Designing a minibinder for a Bacillaceae glutaredoxin family protein

The starting design was a 93-residue minibinder modelled against a glutaredoxin family protein from Bacillaceae. All structures here were computed, and every gain, loss or neutral effect is a prediction rather than a measurement.

Target sequence: MLLLYTIEGCSQCHKVKGRLNSLSLPFIERNILKHKSLAAELQAINGEVVIPALRADNKIFTGCQLNKILKDENVHELHLYVDGC

Starting binder: GEEELIEEALRLLEKRYRIYEEYSYFEYKNYNTYFFILQDKNGKYMIAVIIYDEDDGEYLPFGADVDTKDLEEAKKEKKKISKAVIRYLKENQ

Predicted starting complex, target first:
Amino acid sequence: MLLLYTIEGCSQCHKVKGRLNSLSLPFIERNILKHKSLAAELQAINGEVVIPALRADNKIFTGCQLNKILKDENVHELHLYVDGC
Amino acid sequence: GEEELIEEALRLLEKRYRIYEEYSYFEYKNYNTYFFILQDKNGKYMIAVIIYDEDDGEYLPFGADVDTKDLEEAKKEKKKISKAVIRYLKENQ
């Protein structure tokens, strides 16, 4: 299960959503403005509240790590989390 | 004071430095919202947002990654983020 933490109007959030859709990687979008608990969740897991944040199980990808995992040579690692099995 | 609150909130984005003292400010009902441009040690920018609730004294600090070393691009993103957050506050609070 992939979760993407966002806000509306965030350009990088839009680009990541587009990238995930083009890769046919299903995800649940979680808007941190709509629910304050989501920001607290990111703080607890990642140590800081930065968006876009892509969560796969207990792993969080932000900034450089997010750009890296979304590259063609690395993206196969994300398919392991979407199979639901 | 206010400056101490801002500094404490910004510590939650601890891999970044406040490069510009200039910030945008928006007041709506009980919410005071601050927008900053931060830069990490590699020269990449982030837009920091602090939403402060005067009624309970709590704040929500977060960073929106810009993925650029171009200050002009970071300034454009600050405007986009500011508009989106302000719209959210006016429509949902």
């Amino acid at each position: 299960m992939l979760l993407l933490y966002t806000i509306e109007g965030c350009s990088q959030c839009h680009k990541v959503k587009g990238r995930l859709n083009s890769l046919s990687l299903p995800f649940i979008e979680r808007n941190i403005l709509k629910h304050k608990s989501l920001a607290a969740e990111l703080q607890a897991i990642n140590g800081e509240v930065v968006i876009p944040a892509l969560r796969a199980d207990n792993k969080i990808f932000t900034g450089c790590q997010l750009n890296k995992i979304l590259k063609d040579e690395n993206v196969h690692e994300l398919h392991l989390y979407v199979d639901g099995c | 004071g206010e400056e101490e609150l801002i500094e404490e909130a910004l510590r939650l984005l601890e891999k970044r430095y406040r490069i510009y003292e200039e910030y945008s400010y928006f007041e709506y009902k009980n919410y005071n919202t601050y927008f900053f441009i931060l830069q990490d040690k590699n020269g990449k920018y982030m837009i920091a947002v602090i939403i402060y609730d005067e009624d309970d004294g709590e704040y929500l600090p977060f960073g929106a990654d810009v993925d650029t070393k171009d200050l002009e691009e970071a300034k454009k993103e600050k405007k986009k983020i500011s508009k989106a957050v302000i719209r959210y506050l006016k429509e949902n609070q």

The binder's fourth strand lay along a target strand, with Gly63 and Asp65 hydrogen bonding through the backbone to target Val49 and Ile51. Binder Phe62 sat among target Ile7, Ile32, Leu33, Val49 and Ile51. From the binder's second helix, Glu77 and Lys80 hydrogen bonded to target Ser11, while Tyr88 rested on target Leu33 and Lys34. Binder Arg16 formed a salt bridge with target Glu48. Each step changed the binder and was compared with the current lead, initially this design.

Step 1. Glu14Thr, Ile51Trp, Asp65Phe and Val66Tyr together were expected to reduce affinity. Binder Thr14 gained a hydrogen bond to target Glu48, Trp51 reached target Leu33 and Lys36, and Phe65 kept the strand pairing. However, Tyr66 lost the backbone hydrogen bond that valine had made to target Gln12. A bulky ring may have displaced this loop, outweighing the added contacts.

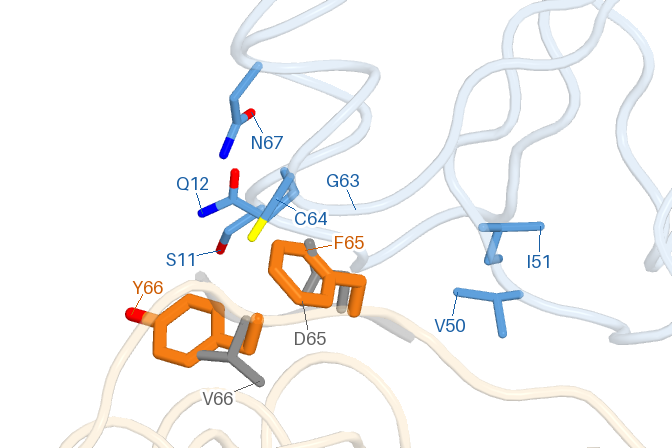
Asp65Phe and Val66Tyr near target Gln12 and Ile51, with old side chains in gray, new ones in orange and target residues in blue. Each close-up shows one of several predicted models, with close polar atoms joined by dashes; only those that persist from model to model count as bonds in the text.

Step 2. The calculation strongly disfavored Leu12Ser, Asp65Ser, Val66His and Ile81His. Binder His66 also lost the bond to target Gln12. His81 put a polar ring where isoleucine had covered target Ile7 and Cys10, though it bonded to the target's Glu8 backbone. Ser65 stayed paired, but packing on target Val50 and Ile51 fell away, suggesting a looser hydrophobic center.

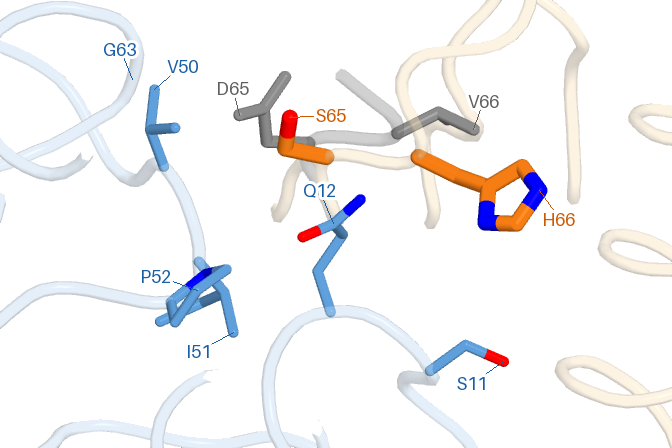
Asp65Ser and Val66His beside target Ser11, Gln12 and Ile51.

Step 3. Leu10Glu, Gly63Ala, Lys80Arg and Tyr88Phe left predicted affinity about the same and were not kept. Binder Ala63 preserved the strand pairing, Arg80 still bonded to target Ser11, and position 10 remained off the interface. Phe88 gave up tyrosine's hydrogen bond to the target's Leu33 backbone but kept its packing, so the hydroxyl appeared dispensable.

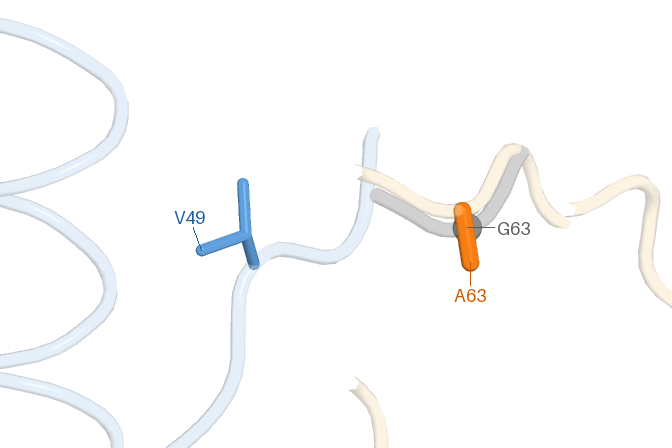
Gly63Ala next to target Val49.

Step 4. For Phe62Leu with Val85Ile, the predicted effect was negative. Binder Leu62 retained most of phenylalanine's hydrophobic neighbors but no longer reached target Leu33, which Ile85 only grazed. The smaller side chain probably filled this hollow less completely.

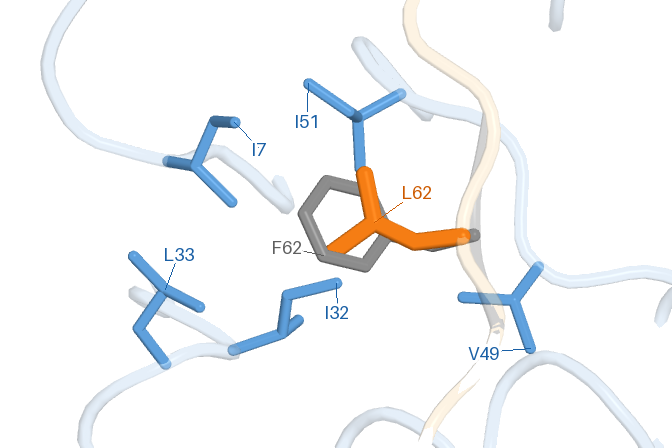
Phe62Leu among target Ile7, Ile32, Leu33, Val49 and Ile51.

Step 5. Leu13Gln and Glu77Trp were expected to reduce affinity sharply. Binder position 13 was marginal to the interface either way. Trp77 still leaned on target Ser11 but lost glutamate's hydrogen bonds to its side chain and backbone, and the binder's nearby loop lost its bonds to target Gln12 and Asn67. Bulk seemed a poor substitute for a hydrogen bond acceptor.

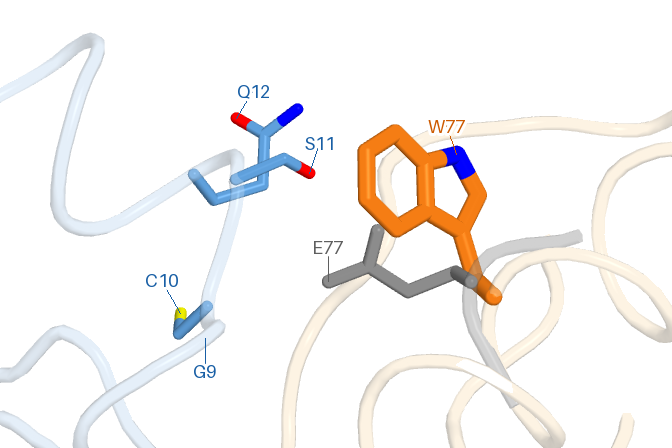
Glu77Trp beside target Cys10, Ser11 and Gln12.

Step 6. Glu2Lys, Gly63Leu, Val85Ile and Tyr88Phe were favored by the calculation, and this design became the current lead. Binder Leu63 kept the backbone pairing and added packing on target Val50, which glycine could not supply. Lys2 had no lasting target contact, Ile85 only brushed target Leu33, and Phe88 packed as tyrosine had. Leu63 was a plausible contributor, though it was not tested alone.

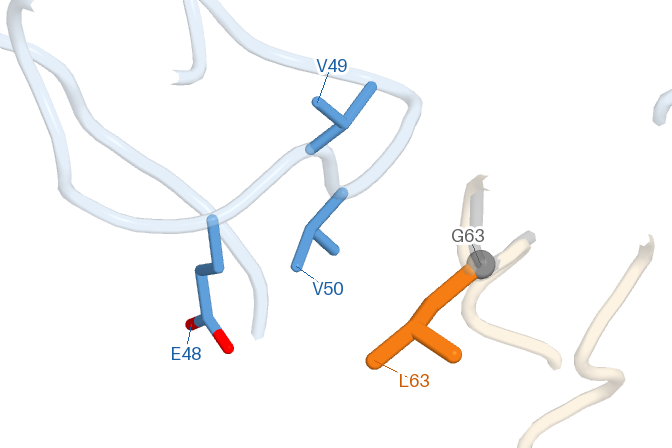
Gly63Leu alongside target Glu48, Val49 and Val50.

Step 7. Leu63Val with Asp65Asn had little predicted effect, so the current lead stayed. Both new residues kept their backbone bonds to the target strand. Binder Val63 and Met46 both came off target Val50 without evident cost, a caution against crediting that packing alone for the preceding gain.

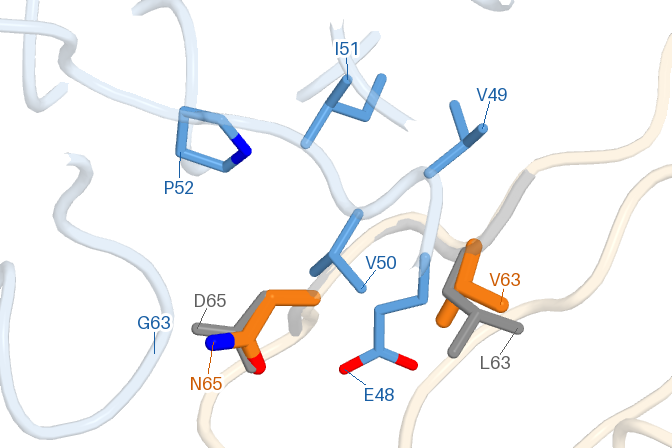
Leu63Val and Asp65Asn along target Val49, Val50 and Ile51.

Step 8. The calculation was indifferent to Lys44Ile and Glu77Gln, which were set aside. Binder position 44 lost only a glancing contact. Gln77 held a hydrogen bond to target Ser11, though not to its backbone, and that may have sufficed. Some packing on target Ile51 and the binder's Val66 bond to target Gln12 also disappeared, so neither seemed essential in itself.

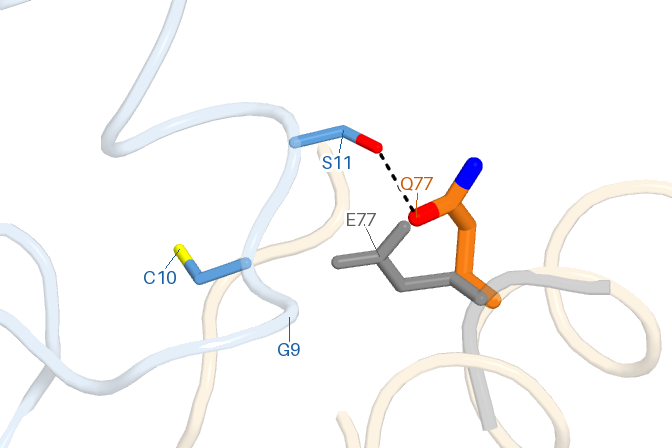
Glu77Gln near target Gly9, Cys10 and Ser11.

Step 9. Arg16Asn, Met46Thr, Asp67Gln and Glu77His had a negative predicted effect. Binder Gln67 preserved aspartate's contacts, but Asn16 lost the salt bridge to target Glu48, Thr46 left target Val50, and His77 no longer bonded to target Ser11. Losing polar anchors on both sides of the paired strand probably contributed.

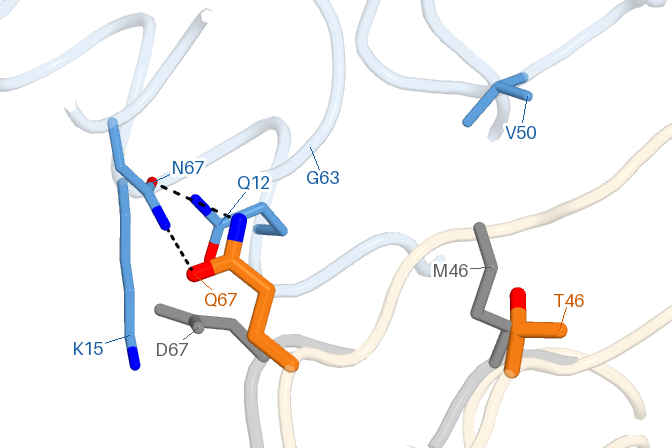
Asp67Gln and Met46Thr with target Gln12, Val50 and Asn67.

Step 10. Pro61Leu and Asp67Asn were expected to enhance affinity, and both were carried into the current lead. The contacts did not explain why: binder position 61 only skimmed target Val49 before and after, while the new asparagine still lay on target Gln12 but lost the hydrogen bond to target Asn67. Replacing proline may have relaxed the strand, or removing a charge may have eased burial of the loop.

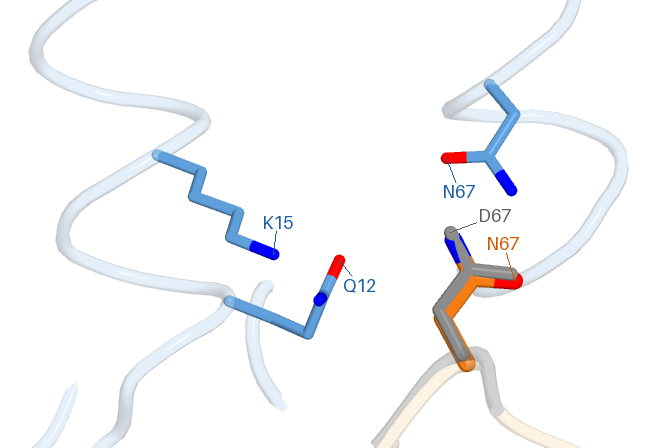
Asp67Asn near target Gln12, Lys15 and Asn67.

Step 11. Glu58Ala, Phe62Tyr, Glu77Ala and Ala84Met were disfavored. Binder Tyr62 reached target Ala39 but left Ile7 and Ile51, as though its hydroxyl had shifted the ring in the hollow. Ala77 lost hold of target Ser11, and position 58 remained out of contact. New packing by Met84 on target Glu8 and Gly9 apparently did not compensate.

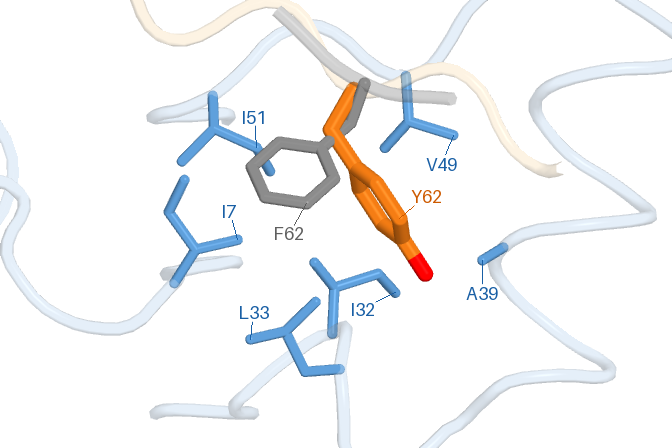
Phe62Tyr among target Ile7, Leu33, Ala39 and Ile51.

Step 12. With Met46Tyr and Asp65Asn, predicted affinity held steady, as did the current lead. Binder Tyr46 took over methionine's packing on target Val50, and Asn65 kept the backbone bond to target Ile51. A new hydrogen bond from binder Asn67 to target Gln12 brought no evident benefit.

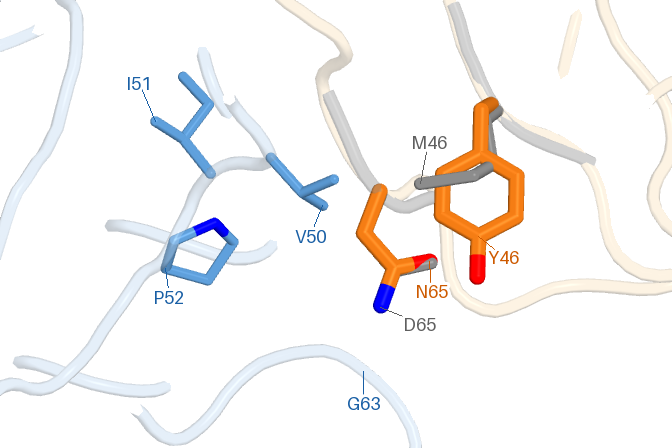
Asp65Asn and Met46Tyr beside target Val50, Ile51 and Pro52.

Step 13. Phe35His and Met46Tyr were neutral in the calculation and were not adopted. Binder position 35 stayed clear of the target, and Tyr46 again rested on target Val50. That surface seemed to accept a ring as readily as a flexible chain.

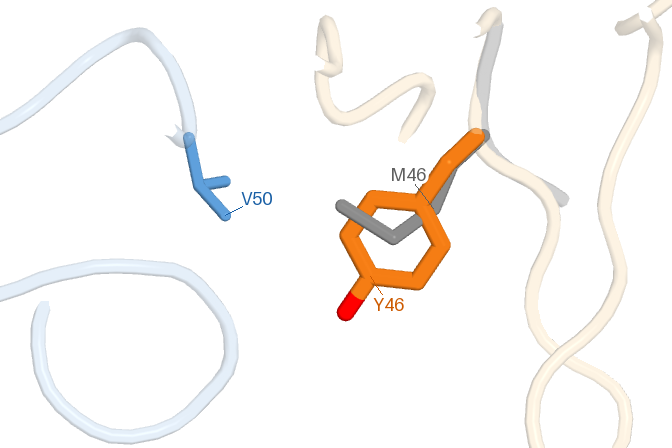
Met46Tyr against target Val50.

Step 14. Tyr17Trp, Leu60Phe, Glu77Arg and Lys80Asp were expected to reduce affinity. Binder Phe60 gained packing on target Ala39, but Trp17 lost tyrosine's hydrogen bond to target Glu48. Swapping the charges at binder positions 77 and 80 left neither bonded to target Ser11, suggesting that each side chain's reach and bonding geometry mattered more than their net charge.

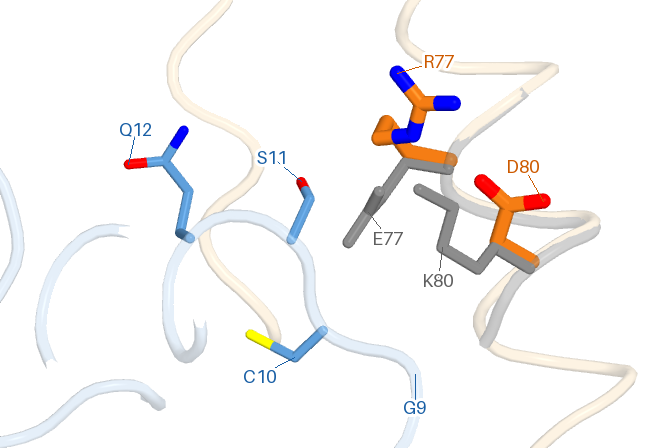
Glu77Arg and Lys80Asp facing target Gly9, Ser11 and Gln12.

Step 15. The predicted effect of Lys44Arg, Asp65Gly, Asn67Val and Lys80Glu was strongly negative. Binder Gly65 lost the backbone bond to target Ile51 that the other substitutions there had preserved, perhaps because flexible glycine let the strand fray. Val67 drew back from target Gln12, Glu80 lost lysine's contacts with target Gly9 and Ser11, and Arg44 remained peripheral.

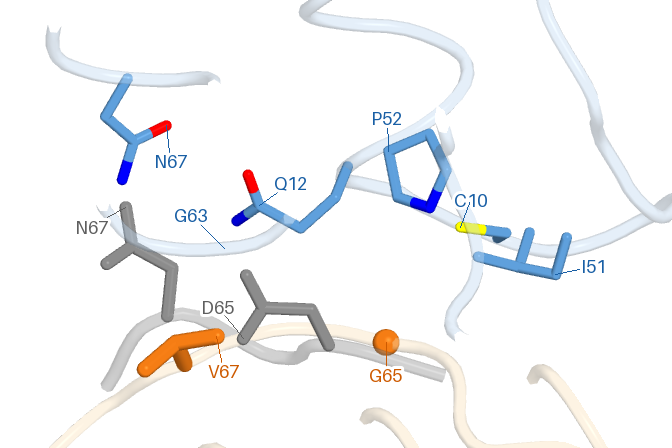
Asp65Gly and Asn67Val near target Cys10, Gln12 and Ile51.

Step 16. The calculation disfavored Leu60His with Phe88Met. Binder His60 lost leucine's light contact with target Ile32, Leu33 and Ala39. Met88 stayed on target Leu33 but left Lys34, and binder Phe62 slipped off target Ile51. A flat ring at position 88 may have seated this edge better than a flexible chain.

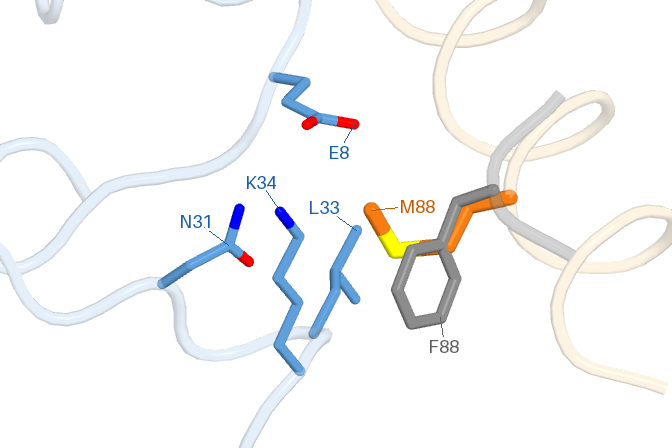
Phe88Met beside target Leu33 and Lys34.

Step 17. Tyr25Leu and Val66Thr made no appreciable predicted difference, leaving the current lead in place. Binder position 25 lay away from the target. Thr66 kept the backbone bond to target Gln12, probably because its small, branched shape resembles valine's, unlike the rings tried earlier.

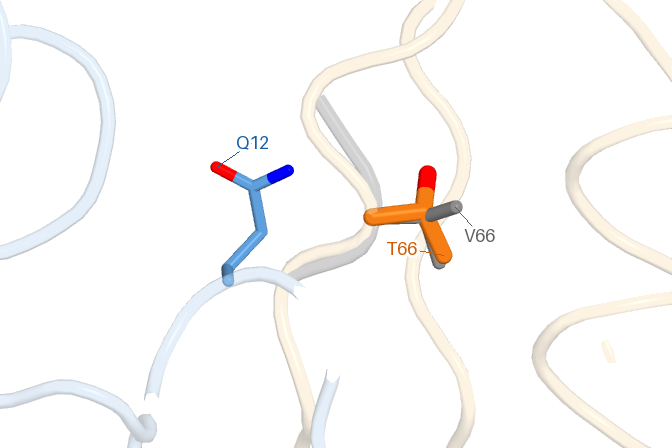
Val66Thr next to target Gln12.

Step 18. Leu61Ser and Glu77Thr were expected to lower affinity. Binder Ser61, like leucine, only grazed target Val49. Thr77 appeared too short to reproduce glutamate's hydrogen bonds to target Ser11, and binder Phe62 lost its packing on target Leu33 and Ile51.

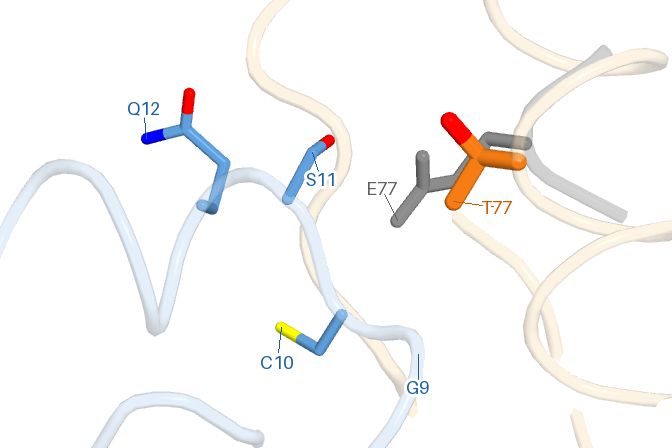
Glu77Thr near target Gly9 and Ser11.

Step 19. For Arg16Gln, Asp53Glu, Glu77Gln and Phe88Met, the predicted effect was negative. Binder Glu53 gained a salt bridge to target Lys36, while Gln16 lost the one to target Glu48. Gln77, tolerated earlier, still bonded to target Ser11. Met88 packed on target Glu8, Leu33 and Lys34, so any cost there was not simply lost contact. The missing arginine was a plausible cause, but was not isolated.

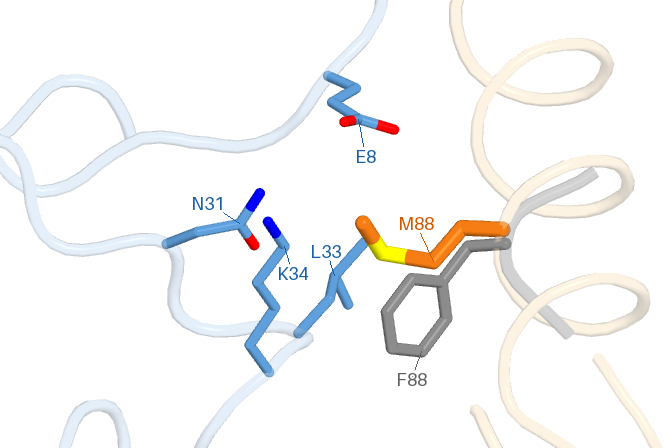
Phe88Met with target Glu8, Leu33 and Lys34.

The best design overall came from step 10 and carried Glu2Lys, Pro61Leu, Gly63Leu, Asp67Asn, Val85Ile and Tyr88Phe. It was favored over the starting design, and its interface was predicted with confidence.

Final binder: GKEELIEEALRLLEKRYRIYEEYSYFEYKNYNTYFFILQDKNGKYMIAVIIYDEDDGEYLLFLADVNTKDLEEAKKEKKKISKAIIRFLKENQ

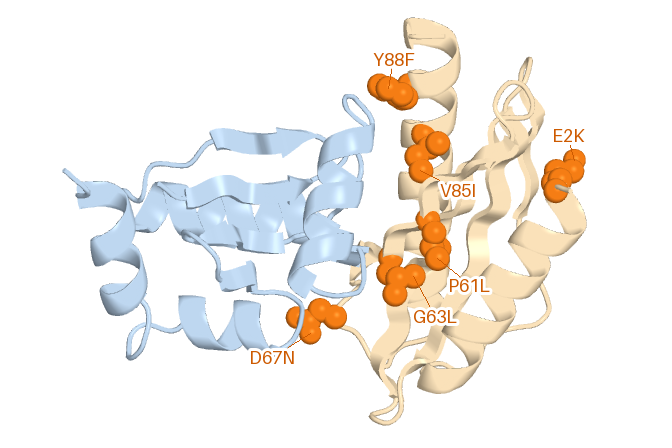
The whole final complex, with the target in pale blue, the binder in pale orange and side chains that differ from the start as orange spheres.

For this target, the predictions favored a binder strand paired with target Val49 and Ile51 through positions 63 and 65. Leucine or valine suited position 63, and aspartate or asparagine suited 65. Beside them, phenylalanine at 62 filled the target's hydrophobic hollow, with leucine favored at 61 as part of a pair with asparagine at 67. Methionine or tyrosine at 46 covered target Val50, isoleucine at 81 met target Ile7, and an aromatic ring at 88 lay over target Leu33 and Lys34.

Around this center, the predictions favored glutamate, or possibly glutamine, at binder position 77 and lysine or arginine at 80, both bonding to target Ser11. They also favored arginine at 16 and tyrosine at 17 facing target Glu48, and a small branched residue at 66 near target Gln12. Designs fared worse with glycine at 65, rings at 66, leucine or tyrosine at 62, acids at 80, methionine at 88, or any residue at 77 that failed to bond to target Ser11. Because changes were always combined, these preferences are inferences, best supported where a pattern recurred, as at position 77.